Designing a minibinder against a stage 0 sporulation protein A homolog

A patch of greasy side chains bordered by charges poses two problems for a binder: it must cover the nonpolar surface closely, and it must accommodate the charged groups around it. The site considered here was such a patch, formed by helices and loops of a stage 0 sporulation protein A homolog from Syntrophomonadaceae. All structures and binding outcomes below were predicted by computer, and none was measured.

Target sequence, possibly one domain of the protein: MATVLILEDENYTLEFLELLVGKHPLVNQVIAVNNSKSAVKAAKDYLPRVALLDIELGPDDSLNGIQTAKMISRVSPQTFCVFLTGYGQYALDAYSVHPYDFLLKPIQKEKLTDLLTEIISNNNMRTNNKIALKLREGMLLLSPDLIACIEKDGKKSILHTDQGKYEINYNLNELESLLPEQFVRAHNSYIINTAKILMIKYTSSRSYQVILENCPVTVLMNRKKYEEYKRLFEPI

Starting minibinder, 69 residues: MKLGNLTYEIKGDRIYVYSSSGELLLLFKSDNQEFLELAGEIVEANRDSDDIDRVRNIILAARYFFFGP

Modelled complex:
């Protein structure tokens, strides 16, 4: 059961969308708003699972739907933003907010219904699966999605994240059993997050260079390790 | 003026919307049966509305949203 936020400046369309979304079996609350300021406030107050955002808002609105999604991401980072638009050219601008999906008008009713089911039924929430790691002076709580790789540091490990580095009192063998299966032991000194792989390059030294998103650490895999894990890199 | 509970009937390529007294209030024609069923759902959700123009405009907005101009 989930809360859905709808932002649409045309009132009859908004009333129709509220009706349609409210009948969805997994939706227990709909917050329907007709301007960007109300959408950001509702996102902060209700922390919706999904925000359906029309990109083009009325001329009196200070923000468009893309700018609104940026603000929603700041006050409710768990919210999956979906854009509804008649303008395909906005897709390029919307990449900067990393939306879950775009739907071009005219929208098939089943496609919208199925998308809501997919998002609400998905256990793979951006912030649902925080892991807790002990520190000397407390506890580190973070989403696995923030971790690019983990580097051996003697008996301890260094956690490389978008927010910086953290020294943690775990060795890599312990971490292998604690981390989700997307993390693989790519090297004796490294565990990598396969969801963060940007590129794998063949090098002239018969090894493979793994380049990770938003991470300066470069991991080298030998051929044996590459062959062991290459099924995780196959295209969909 | 009160319209009472709205009712509707889908016959062929048309939906007829009535007041509780049986007065015909709206008529839509469409080759798309999915639209006609959707219009019926909108009428059901707004059964107790006294503003038939509002109900009509919601149906037209839904038509445009899913099926285009």
């Amino acid at each position: 059961m989930a809360t859905v936020l709808i932002l649409e400046d045309e009132n009859y369309t908004l009333e129709f969308l509220e009706l349609l979304v409210g009948k969805h079996p997994l939706v227990n609350q709909v917050i329907a708003v007709n301007n960007s300021k109300s959408a950001v406030k509702a996102a902060k107050d209700y922390l919706p699972r999904v925000a359906l955002l029309d990109i083009e808002l009325g001329p009196d609105d200070s923000l468009n739907g893309i700018q609104t999604a940026k603000m929603i991401s700041r006050v409710s980072p768990q919210t999956f933003c979906v854009f509804l638009t008649g303008y395909g050219q906005y897709a390029l601008d919307a990449y900067s907010v990393h939306p879950y999906d775009f739907l071009l008008k005219p929208i098939q009713k089943e496609k919208l219904t199925d998308l809501l089911t997919e998002i609400i039924s998905n256990n793979n929430m951006r912030t649902n699966n925080k892991i807790a790691l002990k520190l000397r002076e407390g506890m580190l709580l973070l989403s696995p999605d923030l971790i690019a790789c983990i580097e051996k540091d003697g008996k301890k490990s260094i956690l490389h994240t978008d927010q910086g580095k953290y020294e943690i009192n775990y060795n890599l063998n312990e971490l292998e059993s604690l981390l989700p299966e997307q993390f693989v032991r790519a090297h004796n000194s490294y565990i990598i997050n396969t969801a963060k792989i940007l590129m794998i390059k063949y090098t002239s030294s018969r090894s493979y260079q793994v380049i990770l998103e938003n991470c300066p650490v470069t991991v080298l895999m030998n051929r044996k390790k590459y062959e062991e894990y290459k099924r995780l890199f196959e295209p969909i | 003026m009160k319209l009472g509970n709205l009712t509707y009937e889908i016959k062929g390529d048309r939906i007829y919307v009535y007041s509780s007294s049986g007065e015909l209030l709206l008529l839509f024609k469409s080759d798309n049966q999915e639209f006609l069923e959707l219009a019926g759902e909108i009428v059901e959700a707004n059964r107790d509305s006294d503003d038939i123009d509002r109900v009509r405009n919601i149906i037209l907005a839904a038509r445009y949203f899913f099926f285009g101009p």

In the starting model, two binder helices lay across the site. The first set L38 and I42 against target F16 and A45 against target L19, while its E41 paired with target K109. The second ran from R54 and N57, beside target E15 and Y12, to F65 and F66, near the target loop bearing I107. Each trial made one change to the template, meaning the best design up to that point, and was judged against it.

Trial 1. The first change was F65N, in the binder's second helix. F65 had rested among target T13, F16, L17, L84, K105 and I107, and its backbone had formed a hydrogen bond with that of I107. By the model, the variant was less likely to bind, and the template stayed as it was. No reliable placement on the target emerged. Asparagine is small and polar, so it probably left this largely nonpolar pocket underfilled while offering an amide that would be costly to remove from water.

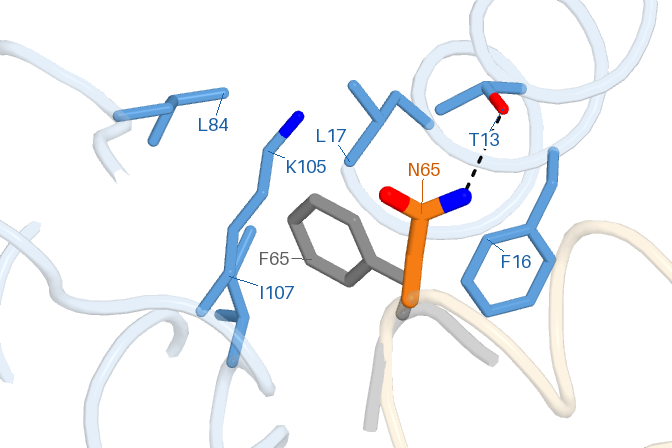
F65N with target T13, F16, L17, L84, K105 and I107; in the close-ups, the old side chain is gray, the new one orange and the target's residues blue. Dashes in these pictures mark polar contacts in a single prediction; a bond that most other predictions lack is treated as absent in the text.

Trial 2. A62L enlarged a residue in the second helix whose methyl group had touched target F16. Binding became less likely in the prediction, and the change was dropped. The model could not settle on a bound arrangement. Although leucine suits an aromatic neighbor chemically, there may have been no room for it where the helix passed so close to the ring.

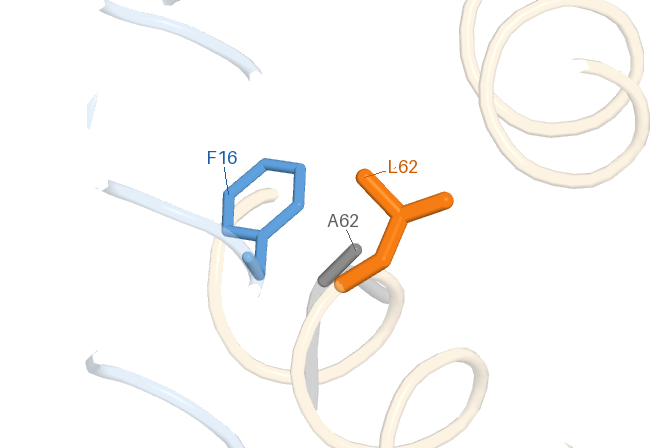
A62L beside target F16.

Trial 3. F66M replaced a ring near the end of the second helix with a flexible, unbranched side chain. F66 had contacted target F16, L20, I107, Q108 and K109. The model judged this design more likely to bind, and it became the template. M66 kept F16, Q108 and K109 but gave up L20 and I107, while binder I42 lost touch with F16. These losses do not explain the gain, though methionine may have adapted to the uneven surface more easily than a rigid ring.

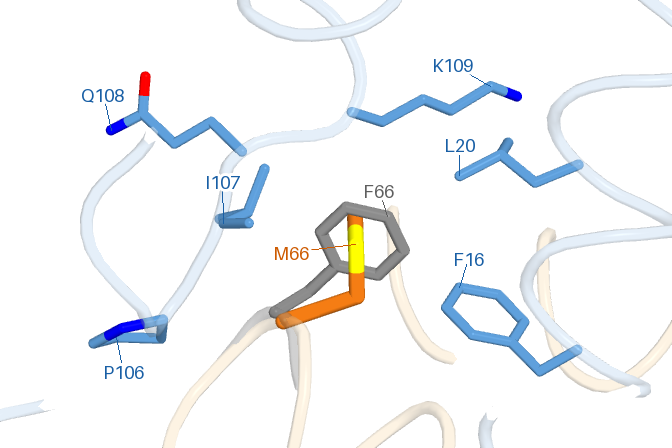
F66M with target F16, L20, P106, I107, Q108 and K109.

Trial 4. A61R put a long, positively charged side chain in the second helix, where alanine had touched target Y12. The predicted likelihood of binding was about the same, so the template kept A61. The arginine retained Y12 and reached further, making a salt bridge with target E10 and a hydrogen bond to T13. Elsewhere, binder I42 lost contact with target L19, and binder F65 with target L84. Those losses, or the cost of immobilizing and partly dehydrating an arginine, may have canceled the new polar bonds.

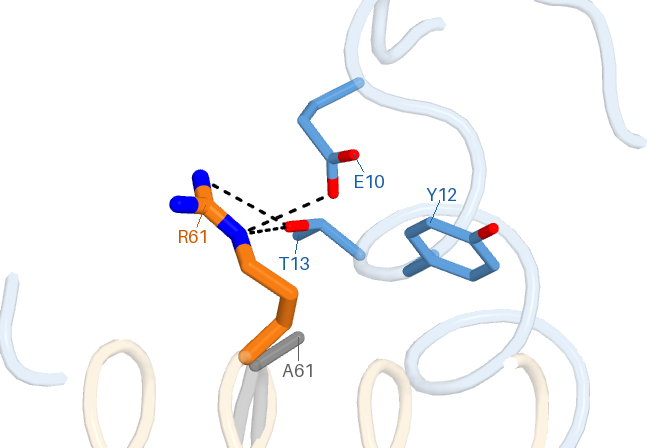
A61R with target E10, Y12 and T13.

Trial 5. R54M exchanged a charged side chain in the second helix for a long, neutral one. R54 had formed a salt bridge with target E15. By the model, this variant was far less likely to bind, and it was discarded. Its position on the target became uncertain. Methionine offers much of arginine's reach but cannot pair with a carboxylate, which suggests that the salt bridge helped to anchor this end of the helix.

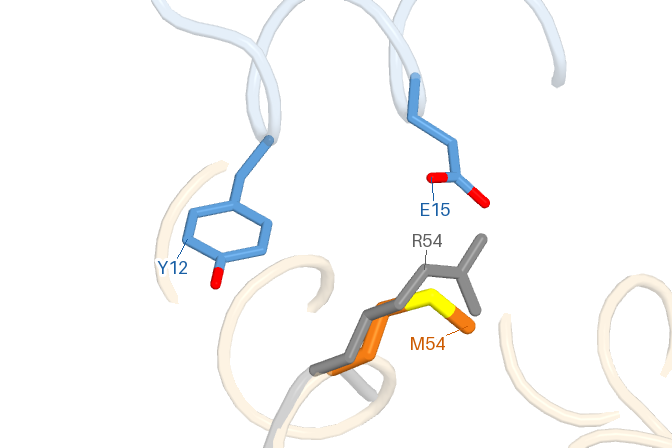
R54M with target Y12 and E15.

Trial 6. G68F added an aromatic ring to the binder's terminal loop, where glycine had only grazed target P106. The prediction made binding less likely, and G68 was retained. No convincing complex was obtained to show why. Rings often stack well against proline, but this one may have been crowded, or the loop may have needed a backbone shape that glycine adopts more readily than other residues.

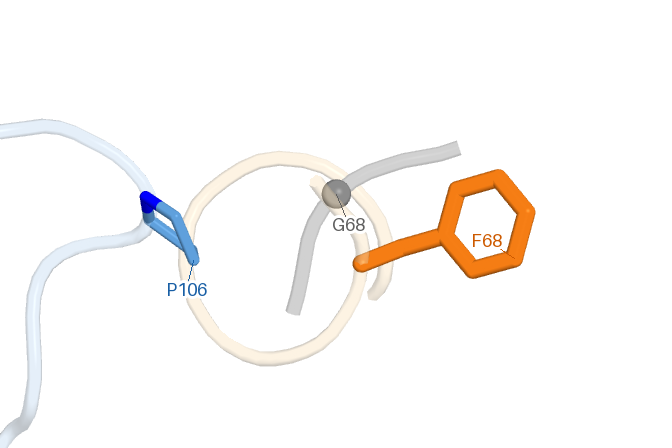
G68F near target P106.

Trial 7. K29E reversed a charge on the binder's third strand, at a position with no consistent contact with the target. The variant came out more likely to bind, by the model, and took over as the template. E29 made no lasting contact either, and binder I42 lost its contact with target L19. The interface offered no explanation. An effect on the binder's own fold or overall charge was possible, but remained a guess.

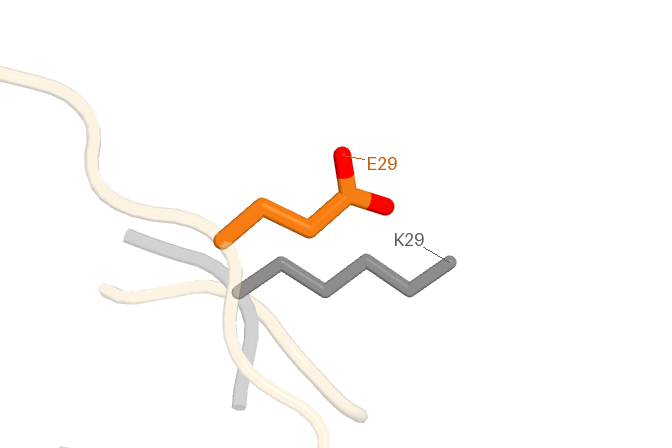
K29E, with no target residue close enough to be drawn.

Trial 8. N46L placed a nonpolar side chain in the first helix, where asparagine had not regularly touched the target. Binding was predicted to be more likely, and the change was carried forward with F66M and K29E. L46 lay against target L19. In addition, binder I42 regained target F16, and binder I58 picked up target Y12. The leucine probably extended the nonpolar contact surface, and may have helped both helices settle onto the site. Its greater tendency to form helix could also have contributed.

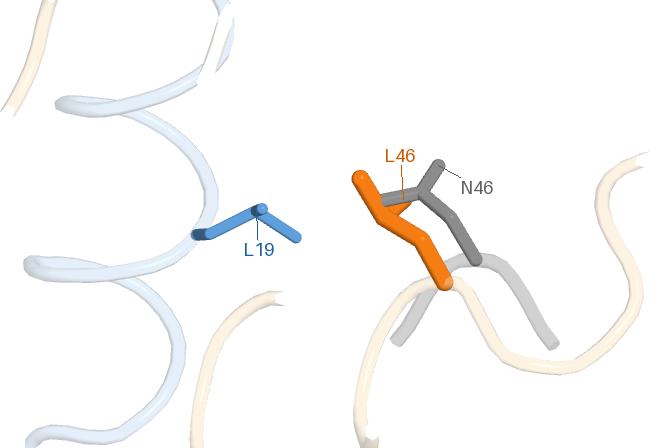
N46L beside target L19.

Trial 9. I58W introduced the largest aromatic side chain into the second helix, where isoleucine had sat among target Y12, E15 and F16. The model rated the result far less likely to bind, and the template was unchanged. It found no dependable way to dock the variant. The broad, rigid indole was probably too large for the space between those residues and would have held the helix away from the target.

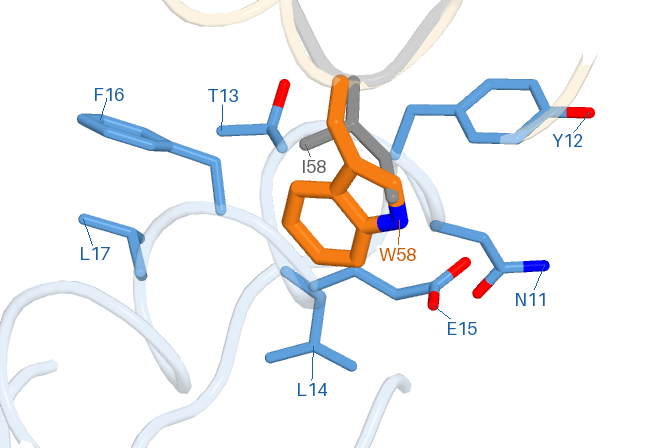
I58W laid onto the earlier design's pose, with target N11, Y12, T13, L14, E15, F16 and L17.

Trial 10. F65L returned to position 65 of the second helix. In the current template, F65 touched target T13, F16, L17, K105 and I107 and kept its backbone hydrogen bond with I107. This version was more likely to bind, according to the model, and became the new template. L65 preserved all those interactions, and binder E34 no longer lay close to the like-charged target E110. A slightly better fit, or relief of that repulsion, may account for the gain. Together with F65N, the result suggested that this pocket needed a nonpolar side chain but not an aromatic one.

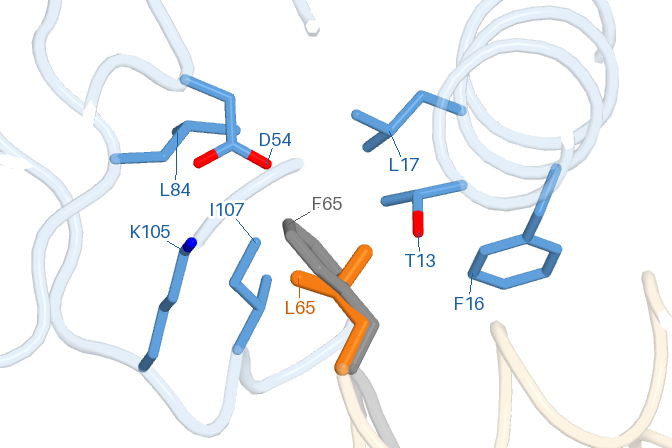
F65L with target T13, F16, L17, D54, L84, K105 and I107.

Trial 11. E41D shortened an acidic side chain in the first helix by one carbon. By this stage, E41 formed salt bridges with target K23 and K109. The model found the variant about as likely to bind as the template, which kept E41. D41 lost both bridges and merely brushed K23. Such pairings may have been worth little here, since flexible lysines at the edge of a site can be well solvated by water. The retained negative charge may also have supplied some attraction from a distance.

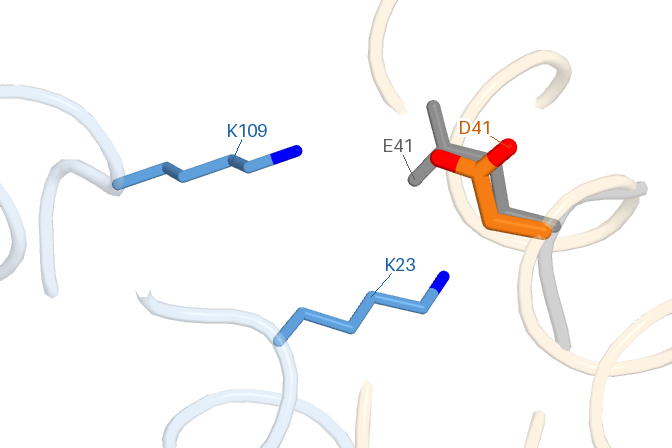
E41D with target K23 and K109.

Trial 12. I42E brought a negative charge to a position in the first helix where isoleucine had leaned on target F16. Binding became far less likely by the model's estimate, and I42 stayed. The variant could not be placed with confidence. The likely reason was that the change removed nonpolar cover from F16 and forced a carboxylate into greasy surroundings, a cost that the nearby target K23 apparently could not repay.

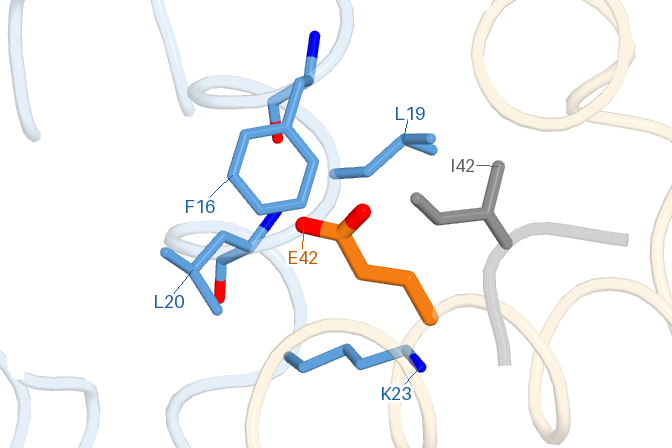
I42E laid onto the earlier design's pose, with target F16, L19, L20 and K23.

Trial 13. M66F restored the original ring near the end of the second helix. In this template, M66 touched target F16, L20, I107 and K109. The reversion was less likely to bind in the model, so methionine was kept. F66 reached the same target residues, but binder A45 lost contact with target L19. The stiffer ring may have shifted the binder slightly. The result agreed with trial 3 and showed that methionine was still preferred after the intervening changes.

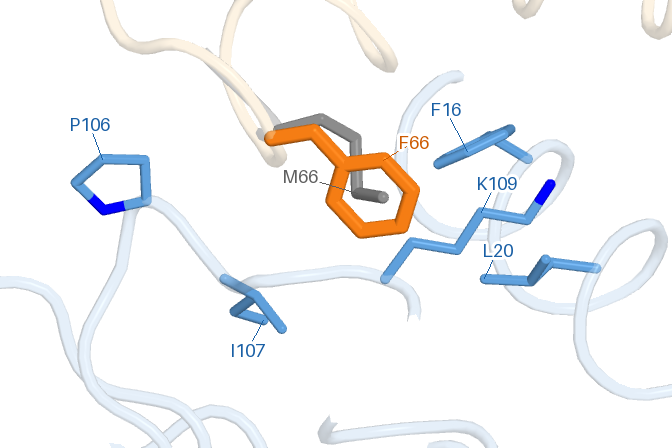
M66F with target F16, L20, P106, I107 and K109.

Trial 14. L38F exchanged leucine for a larger, aromatic residue in the first helix. L38 had pressed against target F16. By the model, the design was far less likely to bind, and the change was rejected. F38 lay against target K109 and no longer touched F16. The ring seemingly did not fit the space that leucine had filled, so a contact at the center of the patch was traded for one at its charged edge.

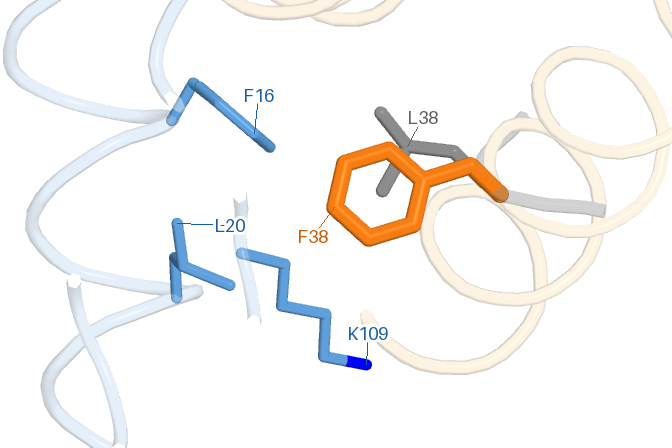
L38F with target F16, L20 and K109.

Trial 15. I58G removed the side chain in the second helix that had contacted target Y12, E15 and F16. The variant was predicted to be far less likely to bind, and the template stood. The model gave no trustworthy bound structure. Glycine probably left a cavity and may also have weakened the helix. Since tryptophan had fared poorly too, this position appeared to need a side chain of intermediate size.

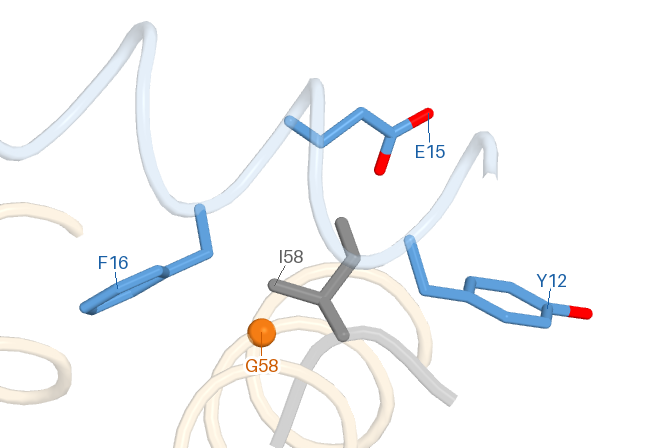
I58G with target Y12, E15 and F16.

The best design overall was the template from trial 10, carrying K29E, N46L, F65L and F66M. By the model, it was far more likely to bind than the starting design, and its interface was predicted with confidence.

Final sequence: MKLGNLTYEIKGDRIYVYSSSGELLLLFESDNQEFLELAGEIVEALRDSDDIDRVRNIILAARYLMFGP

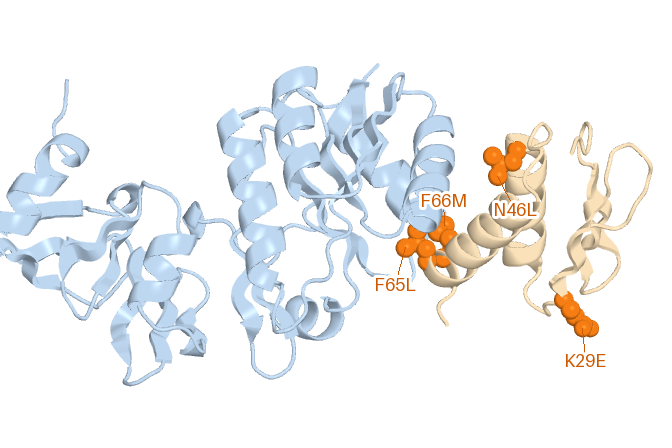
The whole final complex, with the target in pale blue, the binder in pale orange and the side chains that differ from the start as orange spheres.

For this target, the predictions favored a close nonpolar fit around its F16, supplied by binder L38, I42, I58, A62, L65 and M66. They favored medium-sized aliphatic side chains at 38, 42 and 58, and a small one at 62. Leucine suited position 65, whose backbone bonded to target I107, and flexible methionine suited 66. Another leucine at 46 extended the cover over target L19.

Around that center, the predictions favored arginine at binder position 54, paired with target E15, and glycine at 68. Binder N57 hydrogen-bonded to target Y12, but was never varied. Salt bridges from positions 41 and 61 made little difference, and glutamate at 29 was preferred for reasons the contacts did not reveal. The things to avoid, by the model, were polar or charged groups at 42 and 65, an empty space at 58, loss of the charge at 54, and extra bulk around target F16, where aliphatic side chains outperformed every aromatic ring they were compared with.